The starting design is a 66-residue minibinder that lays two helices, joined by a loop, against sarcosine oxidase subunit gamma from Pseudomonadota.

Target sequence: MADRVSSLAGHYPRGRHGFDGQAGVILCDMPDLLLQQVSAWPETLAQVGTEAARTAGLAAAPGPGQASTGNAGALLRVEPLKWWLYGTTLADLSPDEGCLLDLSHARTHVRVSGSDAATCLNRHLPVDLRDGTCPVGSVVSTALHHVAVALWRSEHGFELFLPRGFALTCWEVLFETAEQFGVEVV

Starting binder: GARARMEEYLQMMRDSFNWYIELILDSGPTSGAAQEFMAELREEHRQEMKAAKEYWRRKLAEEAAQ

A model of the two together, with the target as the first chain:
């Protein structure tokens, strides 16, 4: 696998910041993002979903606003006719079925976790992140201070996919807020 | 018909693209980061629009042949 240098590389201090106890927020710049957009046409949605699900090792594609994790990757339903494959790629898709777009180099993946993660993110995101509204498996396209982002609530925390050009700006905003809860950068 | 569905689909794509661009412009679009992101969005939009137009062109031709 060819290494891809994160837009955040060298721009943040690792370790614990702003506290002596357990971190309320954990921030991680996730390396080596593999992210592919799979778009279907209206008439091909079910077929394309099945192909994307199989690629991720899933029996079925997730419904609107949802993500599922299979044994080969995860599949996120980011828009009514669009999925994001995370951690794997669909090798081919007929033009009559849909369109593939490589997002691996256009997005930066930041994971925000910890007991205060939802509260921290809600300082910046206009999305109700409570468990009843945003359970594990939720996917939402939203904004972080006028930057379009995709958010996925996984078993590991909140997965943010940030435009590469804004990744450092978004990181700095998140880090500053997270310090109020005690932040660990891993 | 197919033409109406095509026009709706293409308008949805334009609306989505415009939302992203307007969001950036509201944040002060003169920075290098903003220009880089807009360039990425324009290229992504171009690729998607090209694929969609090719698909719908074929669907319209199929409908006309019936």
């Amino acid at each position: 696998m060819a290494d891809r240098v994160s837009s955040l590389a060298g721009h943040y201090p690792r370790g614990r910041h702003g506290f002596d106890g357990q971190a309320g927020v954990i921030l991680c710049d996730m390396p080596d993002l593999l992210l592919q957009q799979v778009s279907a046409w209206p008439e091909t949605l079910a077929q394309v979903g099945t192909e994307a699900a199989r690629t991720a090792g899933l029996a079925a594609a997730p419904g609107p606003g949802q993500a599922s994790t299979g044994n080969a990757g995860a599949l996120l339903r980011v828009e009514p006719l669009k999925w994001w494959l995370y951690g794997t790629t669909l090798a081919d898709l007929s033009p009559d079925e849909g369109c593939l777009l490589d997002l691996s180099h256009a997005r930066t993946h930041v994971r925000v976790s910890g007991s205060d993660a939802a509260t921290c993110l809600n300082r910046h995101l206009p999305v109700d992140l409570r468990d009843g509204t945003c359970p594990v498996g939720s996917v939402v396209s939203t904004a972080l201070h006028h930057v379009a982002v995709a958010l996925w609530r996984s078993e590991h925390g909140f997965e943010l996919f940030l435009p590469r050009g804004f990744a450092l700006t978004c990181w700095e905003v998140l880090f500053e807020t997270a310090e109020q809860f005690g932040v660990e950068v891993v | 018909g197919a033409r109406a569905r095509m026009e709706e689909y293409l308008q949805m794509m334009r609306d989505s693209f415009n939302w992203y661009i307007e969001l950036i412009l509201d944040s002060g679009p003169t920075s290098g980061a903003a220009q880089e992101f807009m360039a990425e969005l324009r290229e992504e939009h171009r690729q998607e629009m090209k694929a969609a137009k090719e698909y719908w062109r074929r669907k319209l031709a199929e409908e006309a042949a019936q």

The binder's first helix runs from the target's Trp41, Pro42 and Glu43 to its His146 and Ala148. The second returns from target Phe166, past Leu101 and Lys82, to Trp41 and Asp96. All structures and binding outcomes here are computed predictions, and none has been measured. Each round compares a variant with the incumbent, the best design so far.

## Round 1: position 9

Does tyrosine 9 to histidine loosen the binder's predicted hold on the target?

No, the predicted hold becomes much firmer, and the variant is the new incumbent. In the first helix, tyrosine rests against target Trp41, Pro42 and Leu81, whereas histidine keeps only Trp41 and Pro42. Binder Glu44 also loses its salt bridge to target Arg107. A smaller ring may fit more comfortably, but the contacts do not explain so large a gain.

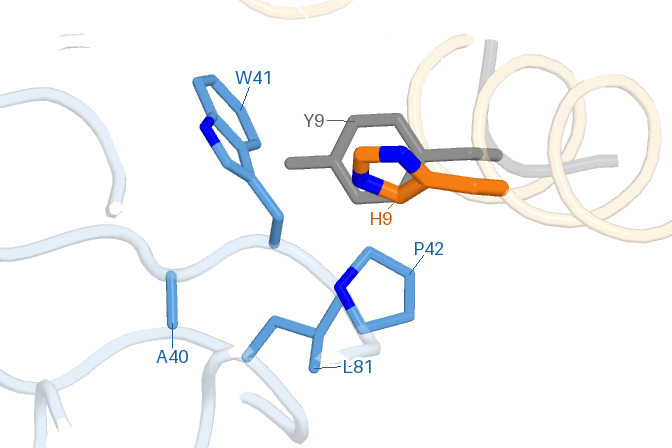
Tyrosine 9 (gray) to histidine (orange), with target Ala40, Trp41, Pro42 and Leu81 in blue. These views use one predicted model apiece and draw its polar contacts as dashes; the description keeps to bonds found in a majority of the models.

## Round 2: position 59

How does lysine 59 to asparagine look for binding?

Very poor: predicted binding deteriorates sharply, and the incumbent stays. This second-helix lysine forms a salt bridge with target Glu43, which a short, neutral asparagine cannot reproduce. That loss is only a plausible cause, since the variant cannot be placed reliably on the target.

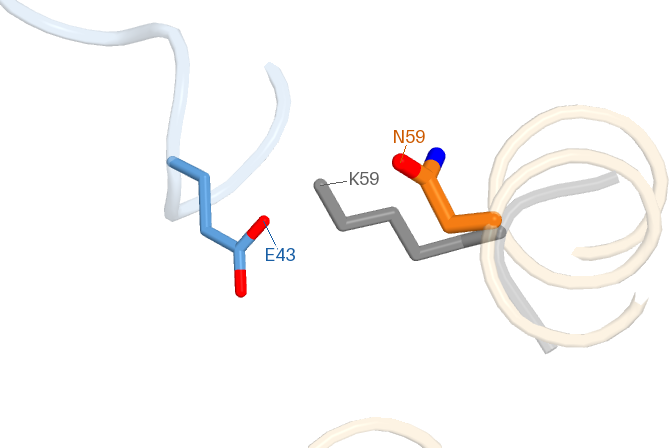
Lysine 59 to asparagine, overlaid on the earlier design's pose, with target Glu43.

## Round 3: positions 20 and 48

Should a variant combining tyrosine 20 to methionine with glutamate 48 to arginine bind worse than the incumbent?

Yes, it is predicted to bind worse and is set aside. Binder Tyr20 hydrogen-bonds to target Glu79 and leans on Ala148, while methionine only grazes Ala148. Binder Glu48 hydrogen-bonds to target Gln37 and Ser39, pairs with Lys82 and rests on Leu101. Arginine instead brings positive charge near that lysine.

Elsewhere, binder Glu44 picks up target Gln37 and Lys82, and binder Glu40 pairs with target Arg107, while contacts with target Cys99 and Pro95 lapse. Charge repulsion may contribute, but the mutations' effects cannot be separated.

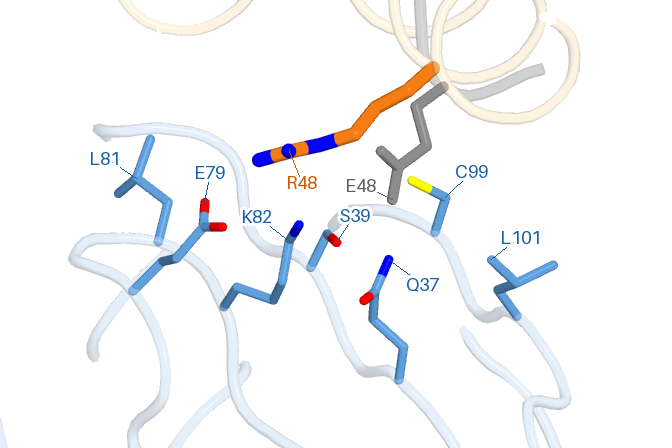
Glutamate 48 to arginine, with target residues including Gln37, Ser39, Lys82 and Leu101.

## Round 4: position 33

Is alanine 33 to isoleucine affinity-enhancing, affinity-reducing or neutral?

It is affinity-reducing in the prediction, so alanine remains. Both side chains sit early in the second helix against target Gly165, so the contact alone gives no explanation. Isoleucine's branched bulk may be awkward so near the target's backbone.

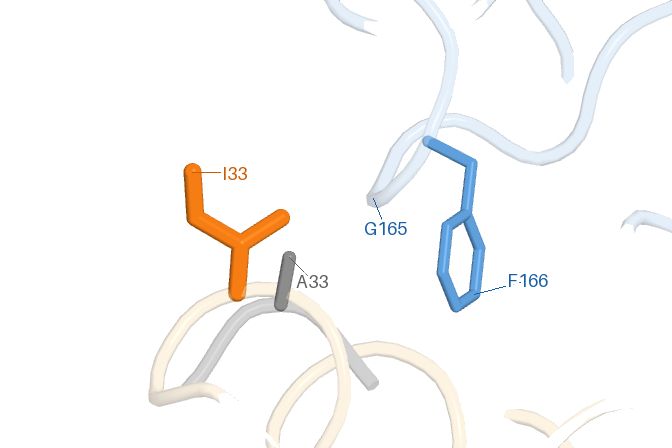
Alanine 33 to isoleucine, beside target Gly165 and Phe166.

## Round 5: position 48

Does the glutamate 48 to threonine variant outperform the incumbent?

No, they are predicted to perform alike, and glutamate stays. Threonine gives up the hydrogen bonds to target Gln37 and Ser39 and the salt bridge to Lys82, merely brushing the nearby surface. Binder Glu44 regains its bridge to target Arg107, which may compensate. Despite its polar network, the glutamate appears replaceable.

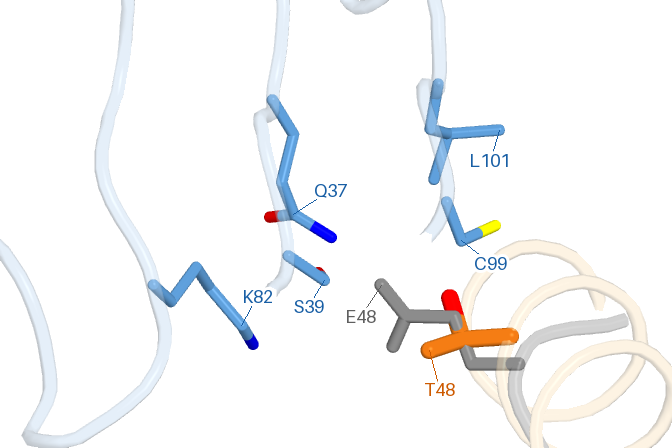
Glutamate 48 to threonine, with target Gln37, Ser39, Lys82, Cys99 and Leu101.

## Round 6: position 12

Is methionine 12 to glutamine harmful or helpful?

Neither, apparently: predicted binding is about the same, and the incumbent stands. Methionine in the first helix touches target Leu81, while the more polar glutamine finds no lasting partner. This hydrophobic contact probably contributes little.

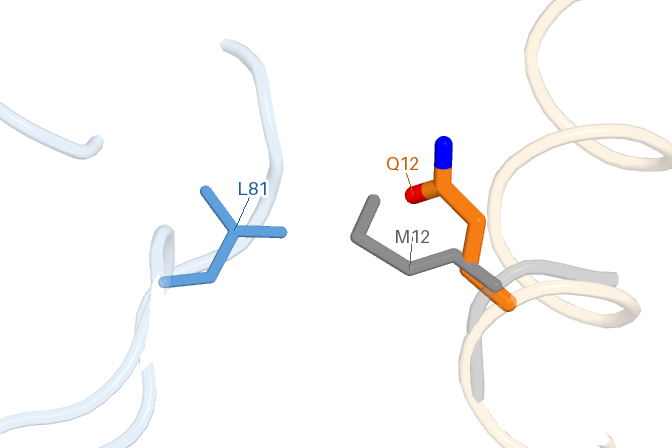
Methionine 12 to glutamine, near target Leu81.

## Round 7: positions 40 and 48

Do glutamate 40 to aspartate and glutamate 48 to aspartate together reduce the binder's hold?

Yes, the modelled hold is reduced, and neither is kept. Both second-helix side chains shorten while retaining their charge. Position 40 trades a faint touch on target Ala106 for a salt bridge with Arg164. Position 48 still pairs with target Lys82 but loses Gln37, Ser39 and Leu101. The bridge from binder Lys59 to target Glu43 also disappears. Neither mutation can be blamed alone, particularly as threonine sheds similar contacts without cost.

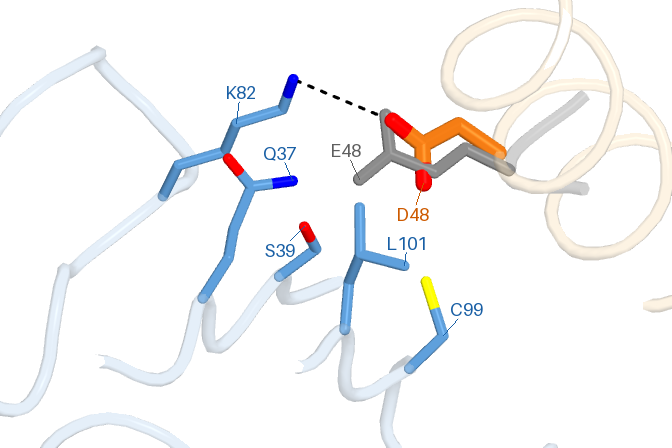
Glutamate 48 to aspartate, with target Gln37, Ser39, Lys82, Cys99 and Leu101.

## Round 8: position 48

What is the outlook for binding with glutamate 48 to glutamine?

Poor: predicted binding is far worse, and glutamate is retained. No dependable bound arrangement emerges. Glutamine has glutamate's reach but lacks the charge that pairs with target Lys82. Yet uncharged threonine is tolerated, so the missing salt bridge cannot by itself explain the drop.

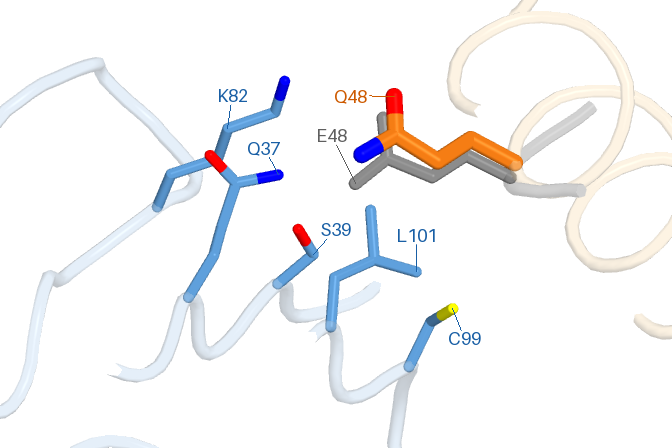
Glutamate 48 to glutamine, overlaid on the earlier design's pose, with target Gln37, Ser39, Lys82, Cys99 and Leu101.

## Round 9: position 33

Should we expect the alanine 33 to proline variant to bind worse than the incumbent?

No, it is expected to bind about equally, and alanine stays. The contact shifts from target Gly165 to Phe166, and binder Glu44 pairs with target Arg107. Proline is compact and often tolerated near the start of a helix, which may be why it fares better than isoleucine.

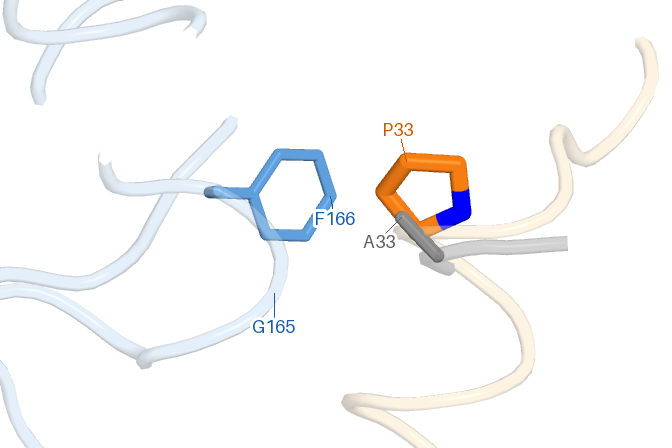
Alanine 33 to proline, beside target Gly165 and Phe166.

## Round 10: position 37

Does phenylalanine 37 to tryptophan count as enhancing affinity, reducing it or neutral?

It is predicted to be neutral and is not carried forward. Both rings reach from the second helix to target Pro163 and Phe166. Tryptophan also meets target Arg107, as does binder Glu44, but binder Ala33 leaves target Gly165. The site seems to accommodate a larger ring without rewarding it.

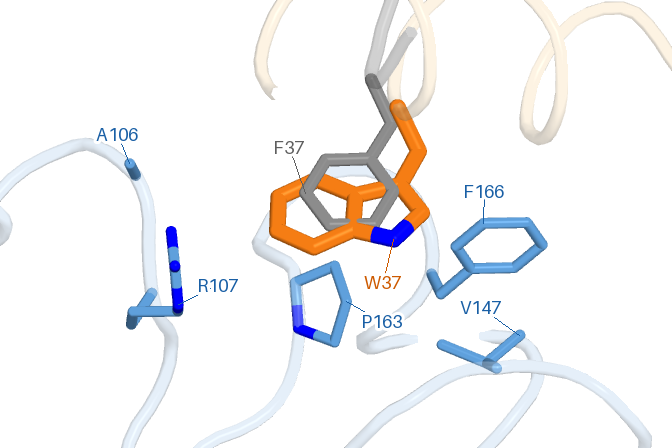
Phenylalanine 37 to tryptophan, with target residues including Arg107, Pro163 and Phe166.

## Round 11: position 23

Does the leucine 23 to tyrosine variant beat the incumbent at binding?

No, it underperforms in the prediction, so leucine stays. This first-helix leucine nestles against target Ala143, His146, Val147 and Ala148. Tyrosine loses Val147 and only skims the others, suggesting that its long, flat ring matches this patch poorly.

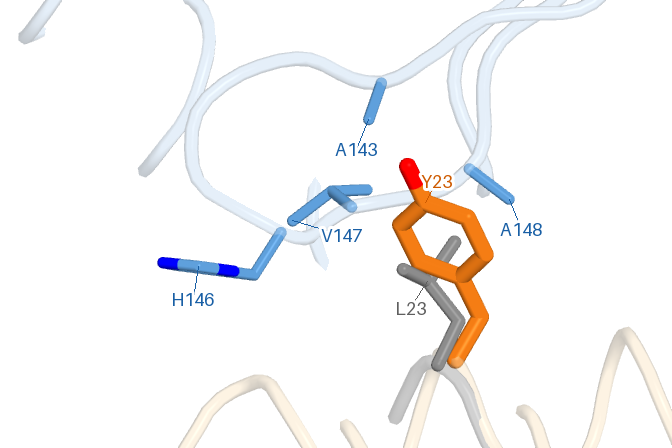
Leucine 23 to tyrosine, with target Ala143, His146, Val147 and Ala148.

## Round 12: position 55

Does tyrosine 55 to isoleucine help or harm?

It apparently does great harm to predicted binding and is dropped. From the second helix, tyrosine lies against target Trp41 and Asp96 and hydrogen-bonds to Glu43. Isoleucine offers neither the ring nor the hydroxyl, a likely reason, although the variant's placement is too uncertain to read new contacts.

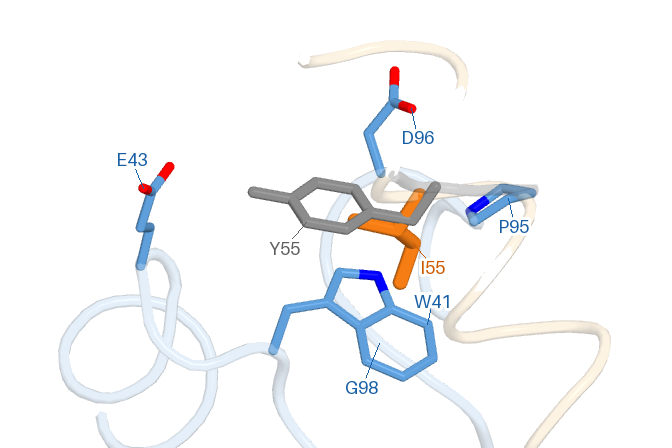
Tyrosine 55 to isoleucine, overlaid on the earlier design's pose, with target residues including Trp41, Glu43 and Asp96.

## Round 13: position 29

Does proline 29 to aspartate weaken the binder's grip?

No, the predicted grip becomes firmer, and Asp29 joins His9 in the incumbent. Proline in the binder's loop has no consistent partner, whereas aspartate rests against target His146 and hydrogen-bonds to it. This new polar anchor plausibly accounts for the gain. Meanwhile, binder Ala33 reaches target Phe166 and binder Glu44 pairs with target Arg107, though binder Leu23 loses target Ala143 and Val147.

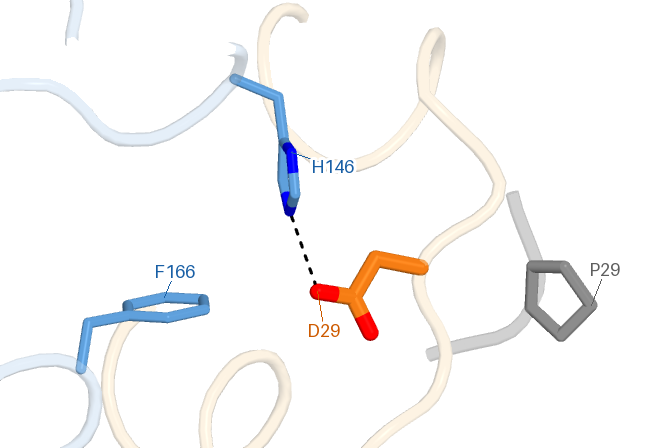
Proline 29 to aspartate, near target His146 and Phe166.

## Round 14: position 24

How does binding look with isoleucine 24 to methionine?

Unremarkable: computed binding is essentially unchanged, and isoleucine remains. Isoleucine in the first helix scarcely reaches target His146, while the longer methionine settles against His146 and Phe166. Binder Phe37 gains target Ala148, but binder Tyr20 loses its hydrogen bond to target Glu79. The gains and the loss may cancel.

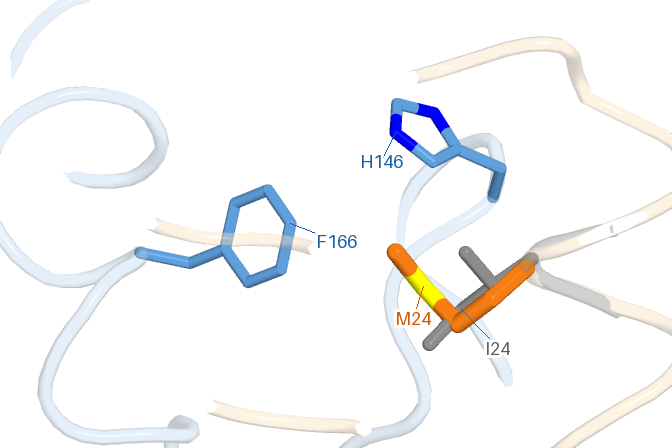
Isoleucine 24 to methionine, near target His146 and Phe166.

## Round 15: positions 20 and 47

Should tyrosine 20 to lysine, together with glutamine 47 to isoleucine, give worse binding than the incumbent's?

No, binding is predicted to be better, and both mutations are kept. Lysine replaces the hydrogen bond to target Glu79 with a salt bridge and still touches Ala148, though it comes near the target's positive Lys82. Isoleucine, like glutamine, meets target Leu101, but with a more hydrophobic surface. Binder Phe37 also gains target Ala148. Either mutation, or both, could supply the benefit.

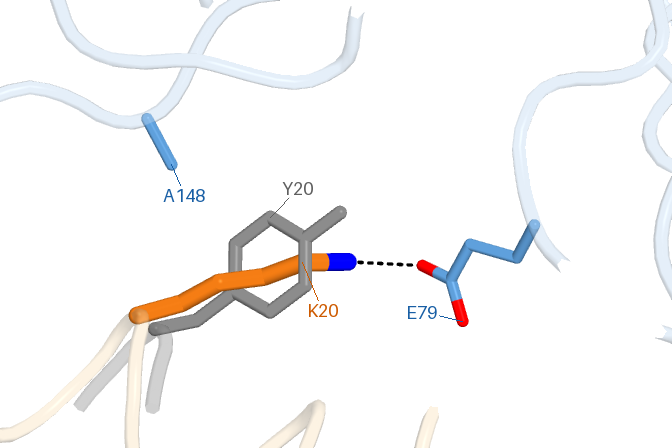
Tyrosine 20 to lysine, with target Glu79 and Ala148.

## Round 16: position 51

Is alanine 51 to glutamine best classed as affinity-enhancing, affinity-reducing or neutral?

Neutral, as modelled, so alanine stays. Both residues contact target Trp41 and Cys99 from the second helix, and binder Glu48 now also touches that cysteine. The longer side chain seems to fit without finding a new partner.

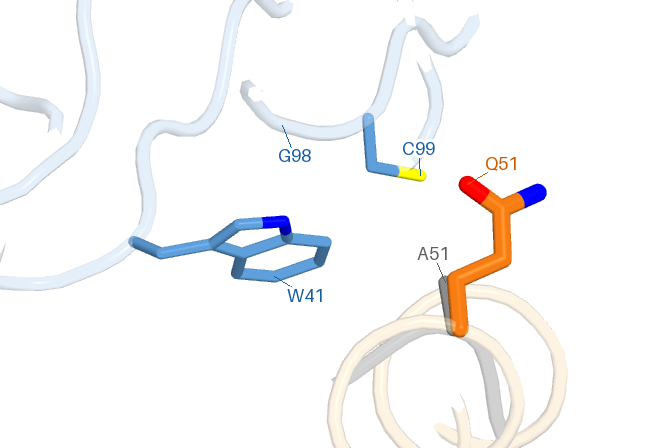
Alanine 51 to glutamine, with target Trp41, Gly98 and Cys99.

## The design and its target

The best design overall carries tyrosine 9 to histidine, tyrosine 20 to lysine, proline 29 to aspartate and glutamine 47 to isoleucine. It is predicted to bind far better than the start, with a confidently modelled interface.

Final binder: GARARMEEHLQMMRDSFNWKIELILDSGDTSGAAQEFMAELREEHRIEMKAAKEYWRRKLAEEAAQ

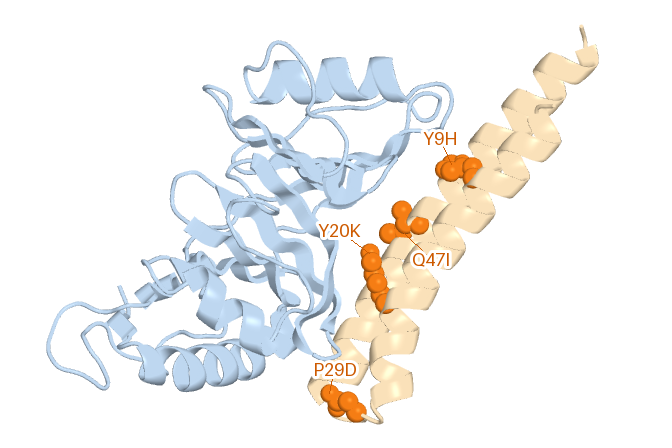
The final complex, with the target pale blue, the binder pale orange and side chains that differ from the start as orange spheres.

Around the target's Trp41 loop, the predictions favor histidine over tyrosine at binder position 9, with binder Tyr55 and Lys59 retained, although their bonds to target Glu43 do not appear in the final model. Around target His146 and Phe166, they favor leucine at binder position 23, a hydrogen-bonding aspartate at 29, a compact residue at 33 and an aromatic ring at 37. Binder Lys20 and Ile47, facing the target's acidic Glu79 and hydrophobic Leu101, are favored as a pair. Position 48 accepts glutamate or threonine, and positions 12, 24 and 51 tolerate the substitutions tried.

The predictions weigh most heavily against Gln48, Ile55 and Asn59 in the binder. They also disfavor its bulkier Tyr23 and Ile33 variants, while Met20 with Arg48 and Asp40 with Asp48 are disfavored as combinations.